The binder covers a helical surface of its target, a ferritin-like domain-containing protein from Bacteroidota. One stretch of this surface is rich in lysines, another carries glutamates, and both include nonpolar side chains. No assay was performed, so all structures and effects on binding here are a model's predictions.

Target sequence: MKKQESKTSNMQMEESGLKNLFKDELKDIYWAEKHLAKALPKMAKGATSEELRTSIEQHLTETENQIARLEQVFEILGVKAAGKKCEAMEGLVEEGKTMLEETETGSMTRDAAIISSAQKIEHYEIASYGTLRTLANTLGLTEAANLLEQTLNEEKNTDVKLTQIAESFVNESAGSEKE

Starting binder, a helical miniprotein of 76 residues: QLSEDFFESASSRARSLLEDLRRGERSAAEVGQQMRIILRVPISFAADDPDDADYLAAFLRRFAADYDEFLRLVRQ

Predicted structure:
Amino acid sequence: MKKQESKTSNMQMEESGLKNLFKDELKDIYWAEKHLAKALPKMAKGATSEELRTSIEQHLTETENQIARLEQVFEILGVKAAGKKCEAMEGLVEEGKTMLEETETGSMTRDAAIISSAQKIEHYEIASYGTLRTLANTLGLTEAANLLEQTLNEEKNTDVKLTQIAESFVNESAGSEKE
Amino acid sequence: QLSEDFFESASSRARSLLEDLRRGERSAAEVGQQMRIILRVPISFAADDPDDADYLAAFLRRFAADYDEFLRLVRQ
């Protein structure tokens, strides 16, 4: 009982503060991933380009795996997996829904709008997982940090793919205009 | 509705995996793994939104039929 030093108590309090932040941000991204997974099928259906549709469908599979991976992180913490509403992702998904409603089915403008919405979502996730990976490392949770980094890299790869599709889309349009 | 599109997509993806297996385009191990993933996420949604319970129930009935077909194909 009296083995604990004042220094030990202060370290526990400081890590407890960061650990609480980590748990809150983890619950936030867990909710966000589930919300995104629900939205991805409609986003894929809206795509005109097969390349874009297939990319979004592949990302849905990745997102499902990432949800499972977050559950592993919760298990490492000894915390029940639970979501905390992510206002940012809710807003981003709603903007994507609005863009689909405001663009014409089968148009290249719709694909540009889908890519715009999807890339905003990816950058939110890149920032979120970057923060989570850093917090996990700071807390000495190396296994959790490795899992979060795996997802961070997957989100970065998705962002690169979306940029490549957008650049191919622009190049194809410019080629059509060369006459 | 996002939920309706998601559960319809999940059923469609499960059936696509069965077609890939029939054509020999994917191994039984790959298809089984992917079908288990397709099942897992919808189950978590019912805790979050009561409206998802009906979609989940309908999905589970379709998925059970598709999974029975998977098992039949693996035994061939």

Each candidate makes one edit to the parent, the best design so far, and is compared with it.

## Candidate 1: L2M

What does L2M, at the start of the binder's first helix, do? Predicted affinity is higher, and the edit is kept. Leucine rests against target K38, A39 and K42, whereas methionine touches only the first two. Elsewhere, binder S44 gains a hydrogen bond to target K34. The flexible, unbranched methionine may let the binder settle more favorably.

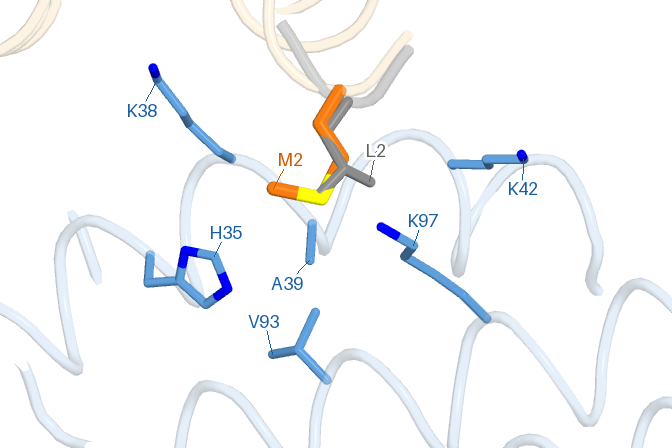
L2M, with the old side chain in gray, the new one in orange, and target residues including K38, A39 and K42 in blue. The close-ups each come from a single predicted structure, whose polar contacts are dashed; the discussion ignores those that don't recur across predictions.

## Candidate 2: S44A

How does S44A, in the binder's second helix, fare? It has lower predicted affinity, so the parent stays. Serine hydrogen-bonds to target K34, while alanine only grazes that lysine. The missing hydroxyl is the likely cost.

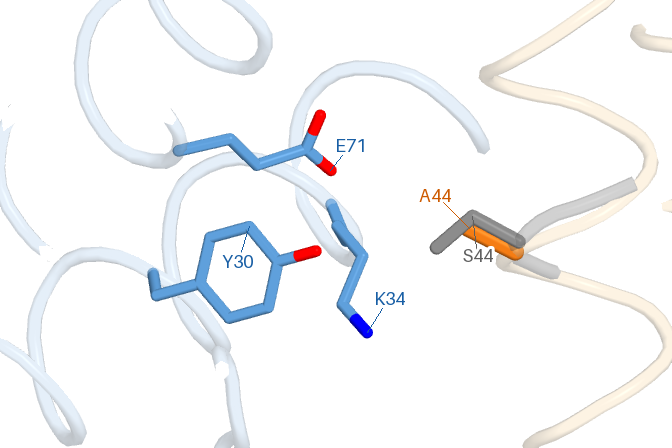
S44A beside target Y30, K34 and E71.

## Candidate 3: R13N

What follows from R13N in the binder's first helix? Predicted affinity is far lower, and the edit is dropped. Arginine lies against target L60 and forms a salt bridge with target E64. With asparagine, the binder cannot be placed reliably, leaving no new contacts to inspect. The short side chain may be unable to reach either partner.

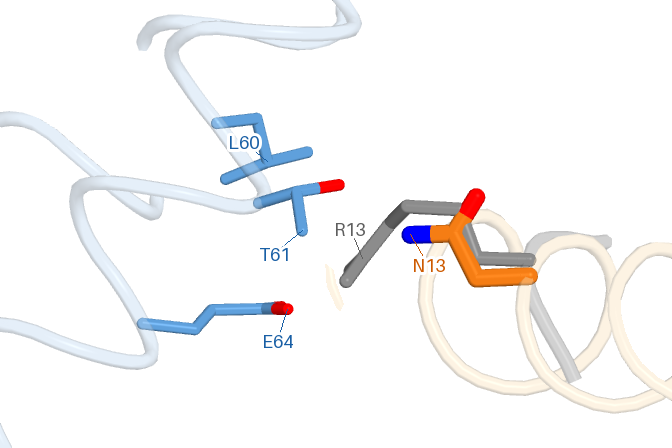
R13N with target L60, T61 and E64.

## Candidate 4: A58N

Does A58N, in the binder's third helix, make a difference? Predicted affinity is about the same, and the parent is retained. Neither alanine nor asparagine makes lasting contact with the target, and this position appears to tolerate a small polar group.

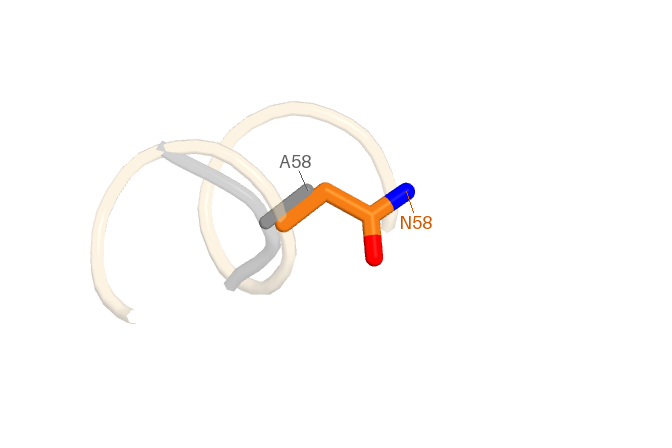
A58N, with no target residue near enough to draw.

## Candidate 5: R40H

What happens with R40H in the binder's second helix? Predicted affinity is essentially unchanged, so arginine stays. Its salt bridge to target E71 gives way to a histidine that touches and hydrogen-bonds to the same glutamate, while binder V41 loses contact with target I67. A hydrogen bond can apparently stand in for the charge pair.

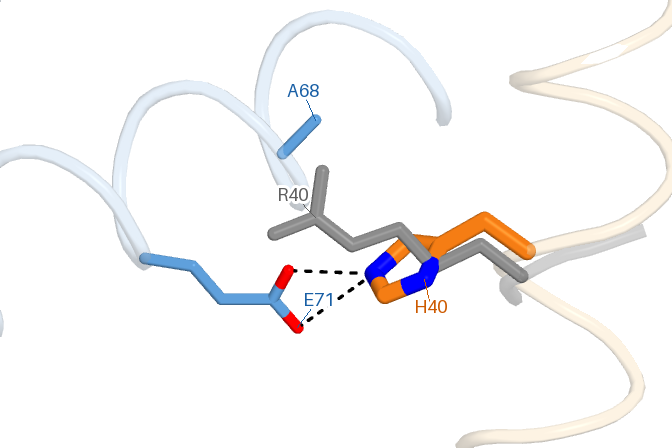
R40H near target A68 and E71.

## Candidate 6: M2W

How does the binder's first helix respond to M2W? The result is far lower predicted affinity, and methionine remains. Methionine fits against target K38 and A39, but the tryptophan variant has no dependable bound arrangement. Since leucine and methionine are both accommodated, the rigid double ring is probably too bulky.

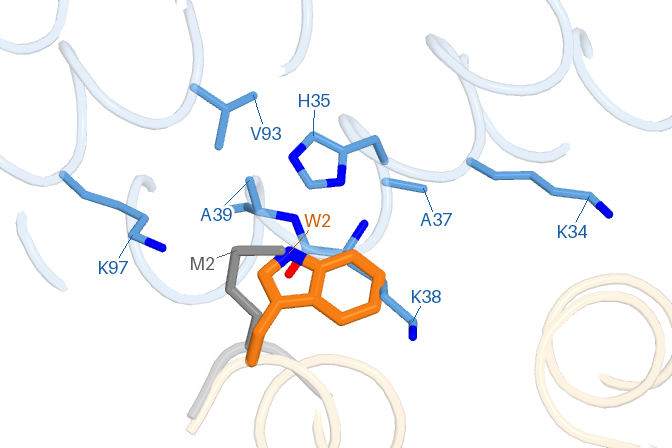
M2W laid onto the parent's pose, among target residues including H35, K38 and A39.

## Candidate 7: R13Q

What does R13Q do in the binder's first helix? Predicted affinity is higher, and this candidate becomes the parent. Glutamine replaces the salt bridge to target E64 with a hydrogen bond and gives up the contact with target L60. Meanwhile, binder I37 gains contacts with target N65 and A68, and binder F45 with target A37.

Loss of charge alone therefore cannot explain the asparagine result. Glutamine, one methylene longer, may be just long enough to reach the glutamate, yet compact enough to let the second helix sit closer than arginine does.

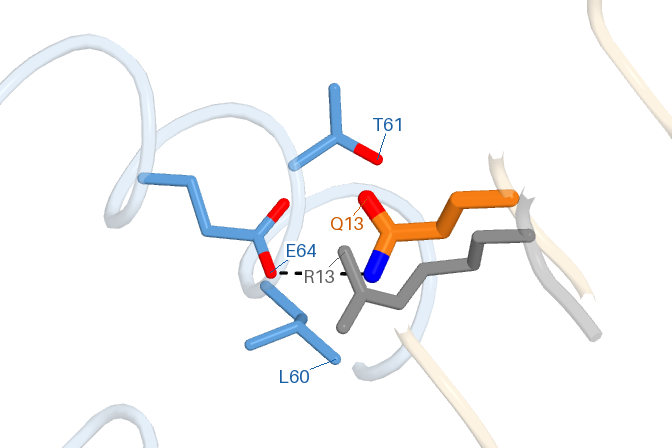
R13Q with target L60, T61 and E64.

## Candidate 8: S9M

What comes of S9M, also in the binder's first helix? Predicted affinity hardly moves, and the edit is not kept. Serine touches target P41. Methionine reaches target L60 as well, but binder F45 loses a contact with target I67. The gain and the loss may cancel.

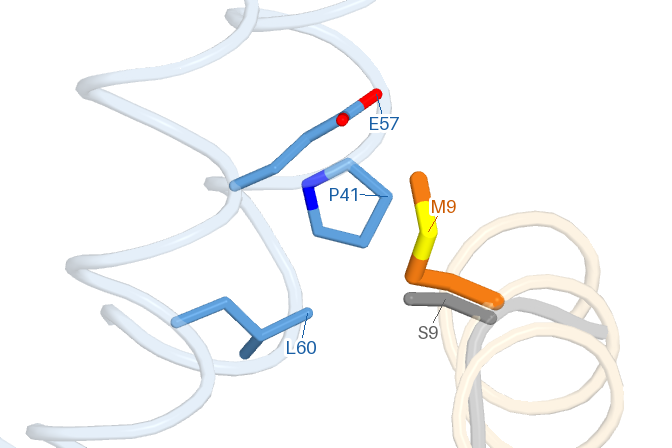
S9M beside target P41, E57 and L60.

## Candidate 9: I37K

How does I37K, in the binder's second helix, turn out? Predicted affinity is far lower, so isoleucine stays. It nestles against target E64, N65 and A68, whereas lysine makes no consistent contact and the binder takes a different pose. A nearby glutamate might seem to invite a positive charge, but this spot probably depends on a branched, nonpolar shape.

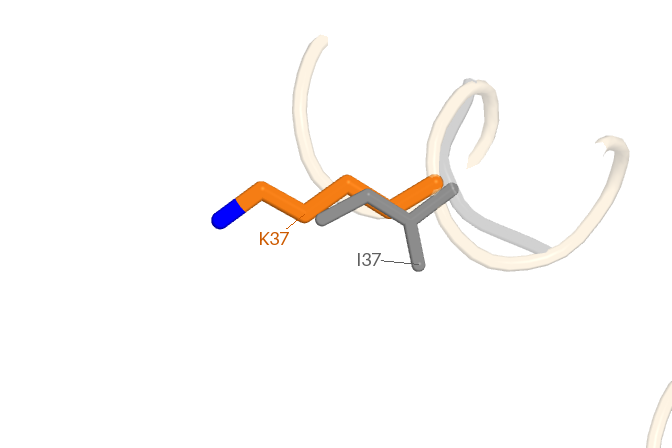
I37K, with the old binder laid onto the new pose and no target residue near enough to draw.

## Candidate 10: R40Q

What is the effect of R40Q in the binder's second helix? It gives higher predicted affinity and is carried forward. The salt bridge to target E71 becomes a hydrogen bond. Binder F45 also loses its contact with target A37, and binder D49 a salt bridge with target K38.

These contacts do not explain the gain. Histidine also hydrogen-bonds here without benefit, so glutamine's shape or flexibility may matter.

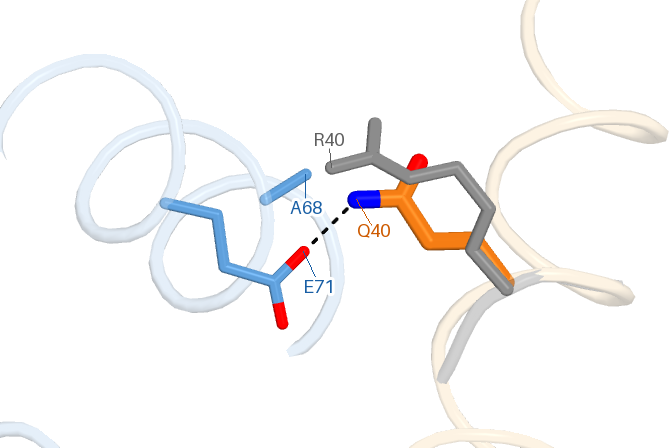
R40Q near target A68 and E71.

## Candidate 11: A64E

Does A64E, in the binder's third helix, matter? Predicted affinity is far lower, and the edit is discarded. The alanine has no persistent target contact, yet with glutamate the binder's placement becomes uncertain. No direct contact accounts for this. One possibility is that the larger, charged side chain disturbs the binder's own fold.

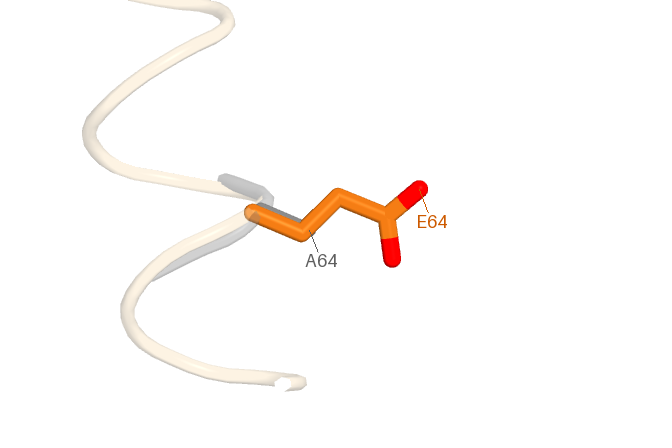
Binder edit A64E laid onto the parent's pose, with no target residue near enough to draw.

## Candidate 12: E25R

What does the charge reversal E25R do in a binder loop? Predicted affinity is lower, and the parent stands. Neither side chain steadily touches the target, and binder F45 even regains contact with target A37, so the contacts leave the drop unexplained. Altered charge balance or loop stability could be involved.

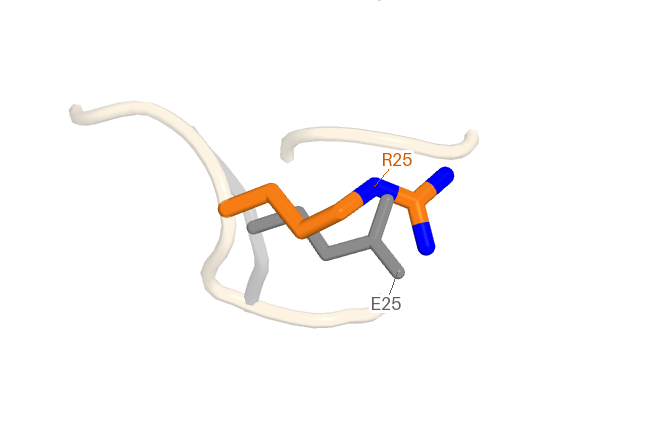
E25R, with no target residue close enough to show.

## Candidate 13: F45D

Where does F45D, in the binder's second helix, lead? It leads to far lower predicted affinity, and phenylalanine is retained. The ring lies against target K34 and K38, while the aspartate variant yields no trustworthy pose. Lysine has a long hydrocarbon stem beneath its charged tip. The ring probably covers those stems, which a short acid cannot do despite its complementary charge.

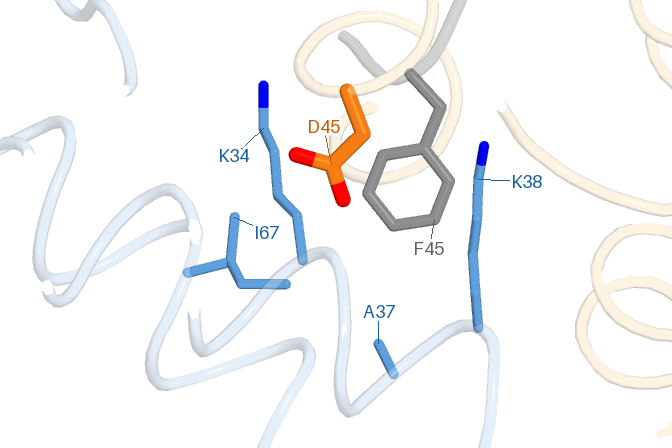
F45D laid onto the parent's pose, with target K34, A37, K38 and I67.

## Candidate 14: F6Y

What changes with F6Y in the binder's first helix? Predicted affinity is higher, and the edit joins the parent. Phenylalanine contacts target A37 and K38. Tyrosine keeps both, extends to target L60 and E64, and hydrogen-bonds to that glutamate. Its hydroxyl likely adds a polar anchor without sacrificing the ring's packing.

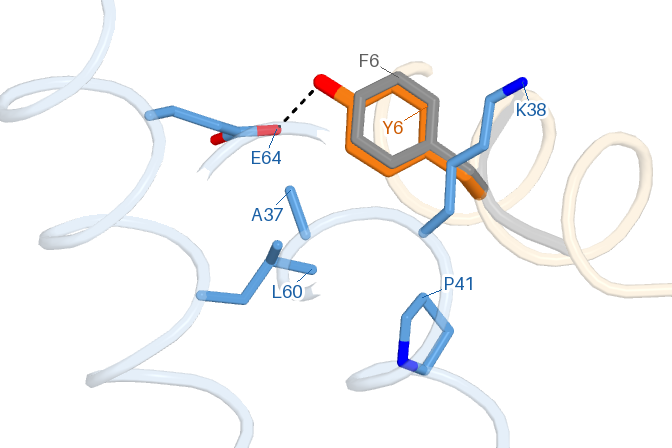
F6Y among target A37, K38, P41, L60 and E64.

## Candidate 15: S9A

How does S9A, in the binder's first helix, compare? Its predicted affinity is lower, so serine stays. Both residues touch target P41, and the contacts offer no explanation. Methionine also lacks a hydroxyl and is tolerated in an earlier parent, so perhaps its extra packing makes up for something that alanine simply loses.

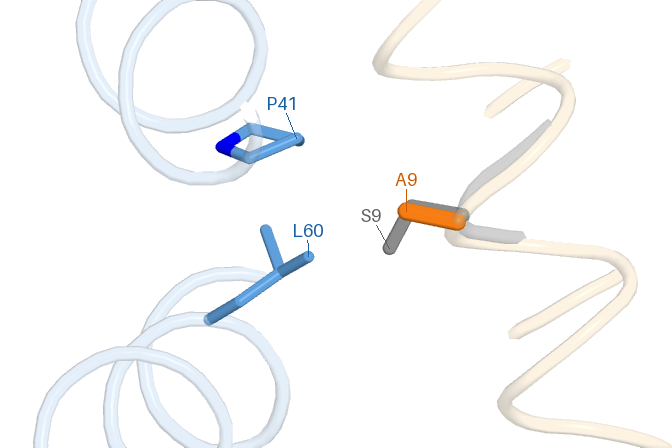
S9A beside target P41 and L60.

## What the target wants

The best design overall is candidate 14: QMSEDYFESASSQARSLLEDLRRGERSAAEVGQQMRIILQVPISFAADDPDDADYLAAFLRRFAADYDEFLRLVRQ

It carries L2M, F6Y, R13Q and R40Q. Its predicted affinity is far higher than the starting binder's, and its interface is modelled with confidence.

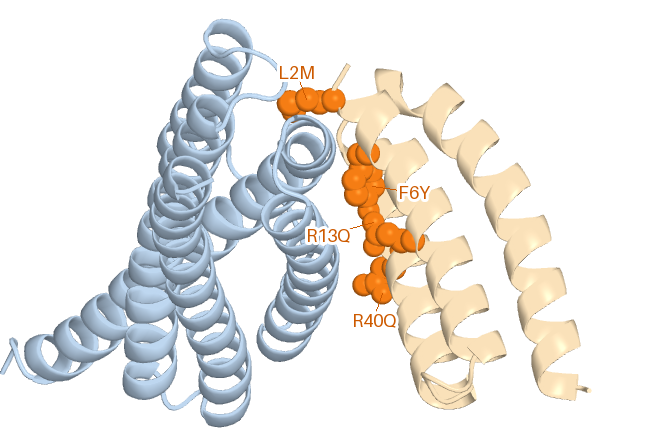
The final complex, with the target in pale blue, the binder in pale orange and the side chains that differ from the start as orange spheres.

The predictions favor a nonpolar core at the interface. On the binder, that means a flexible M2 against target K38 and A39, an aromatic F45 against target K34 and K38, and branched I37 and V41 along the target stretch from E64 to A68. Binder Y6 combines ring packing with a hydrogen bond to target E64.

Facing the target's glutamates, the predictions favor neutral amides with enough reach: binder Q13 for target E64 and binder Q40 for target E71. Serine suits binder position 44, which hydrogen-bonds to target K34, and position 9, beside target P41. Binder D5, D48 and D52 pair with target K45, K34 and K38 respectively, and binder S3 and Q34 hydrogen-bond to target K38 and N65, though no edit tests these five.

In the binder, the predictions disfavor charge in place of I37 or F45, tryptophan's bulk at 2, a short amide at 13, and alanine at 9 or 44. They also disfavor arginine at 25 and glutamate at 64, even though the original residues there make no lasting contact with the target.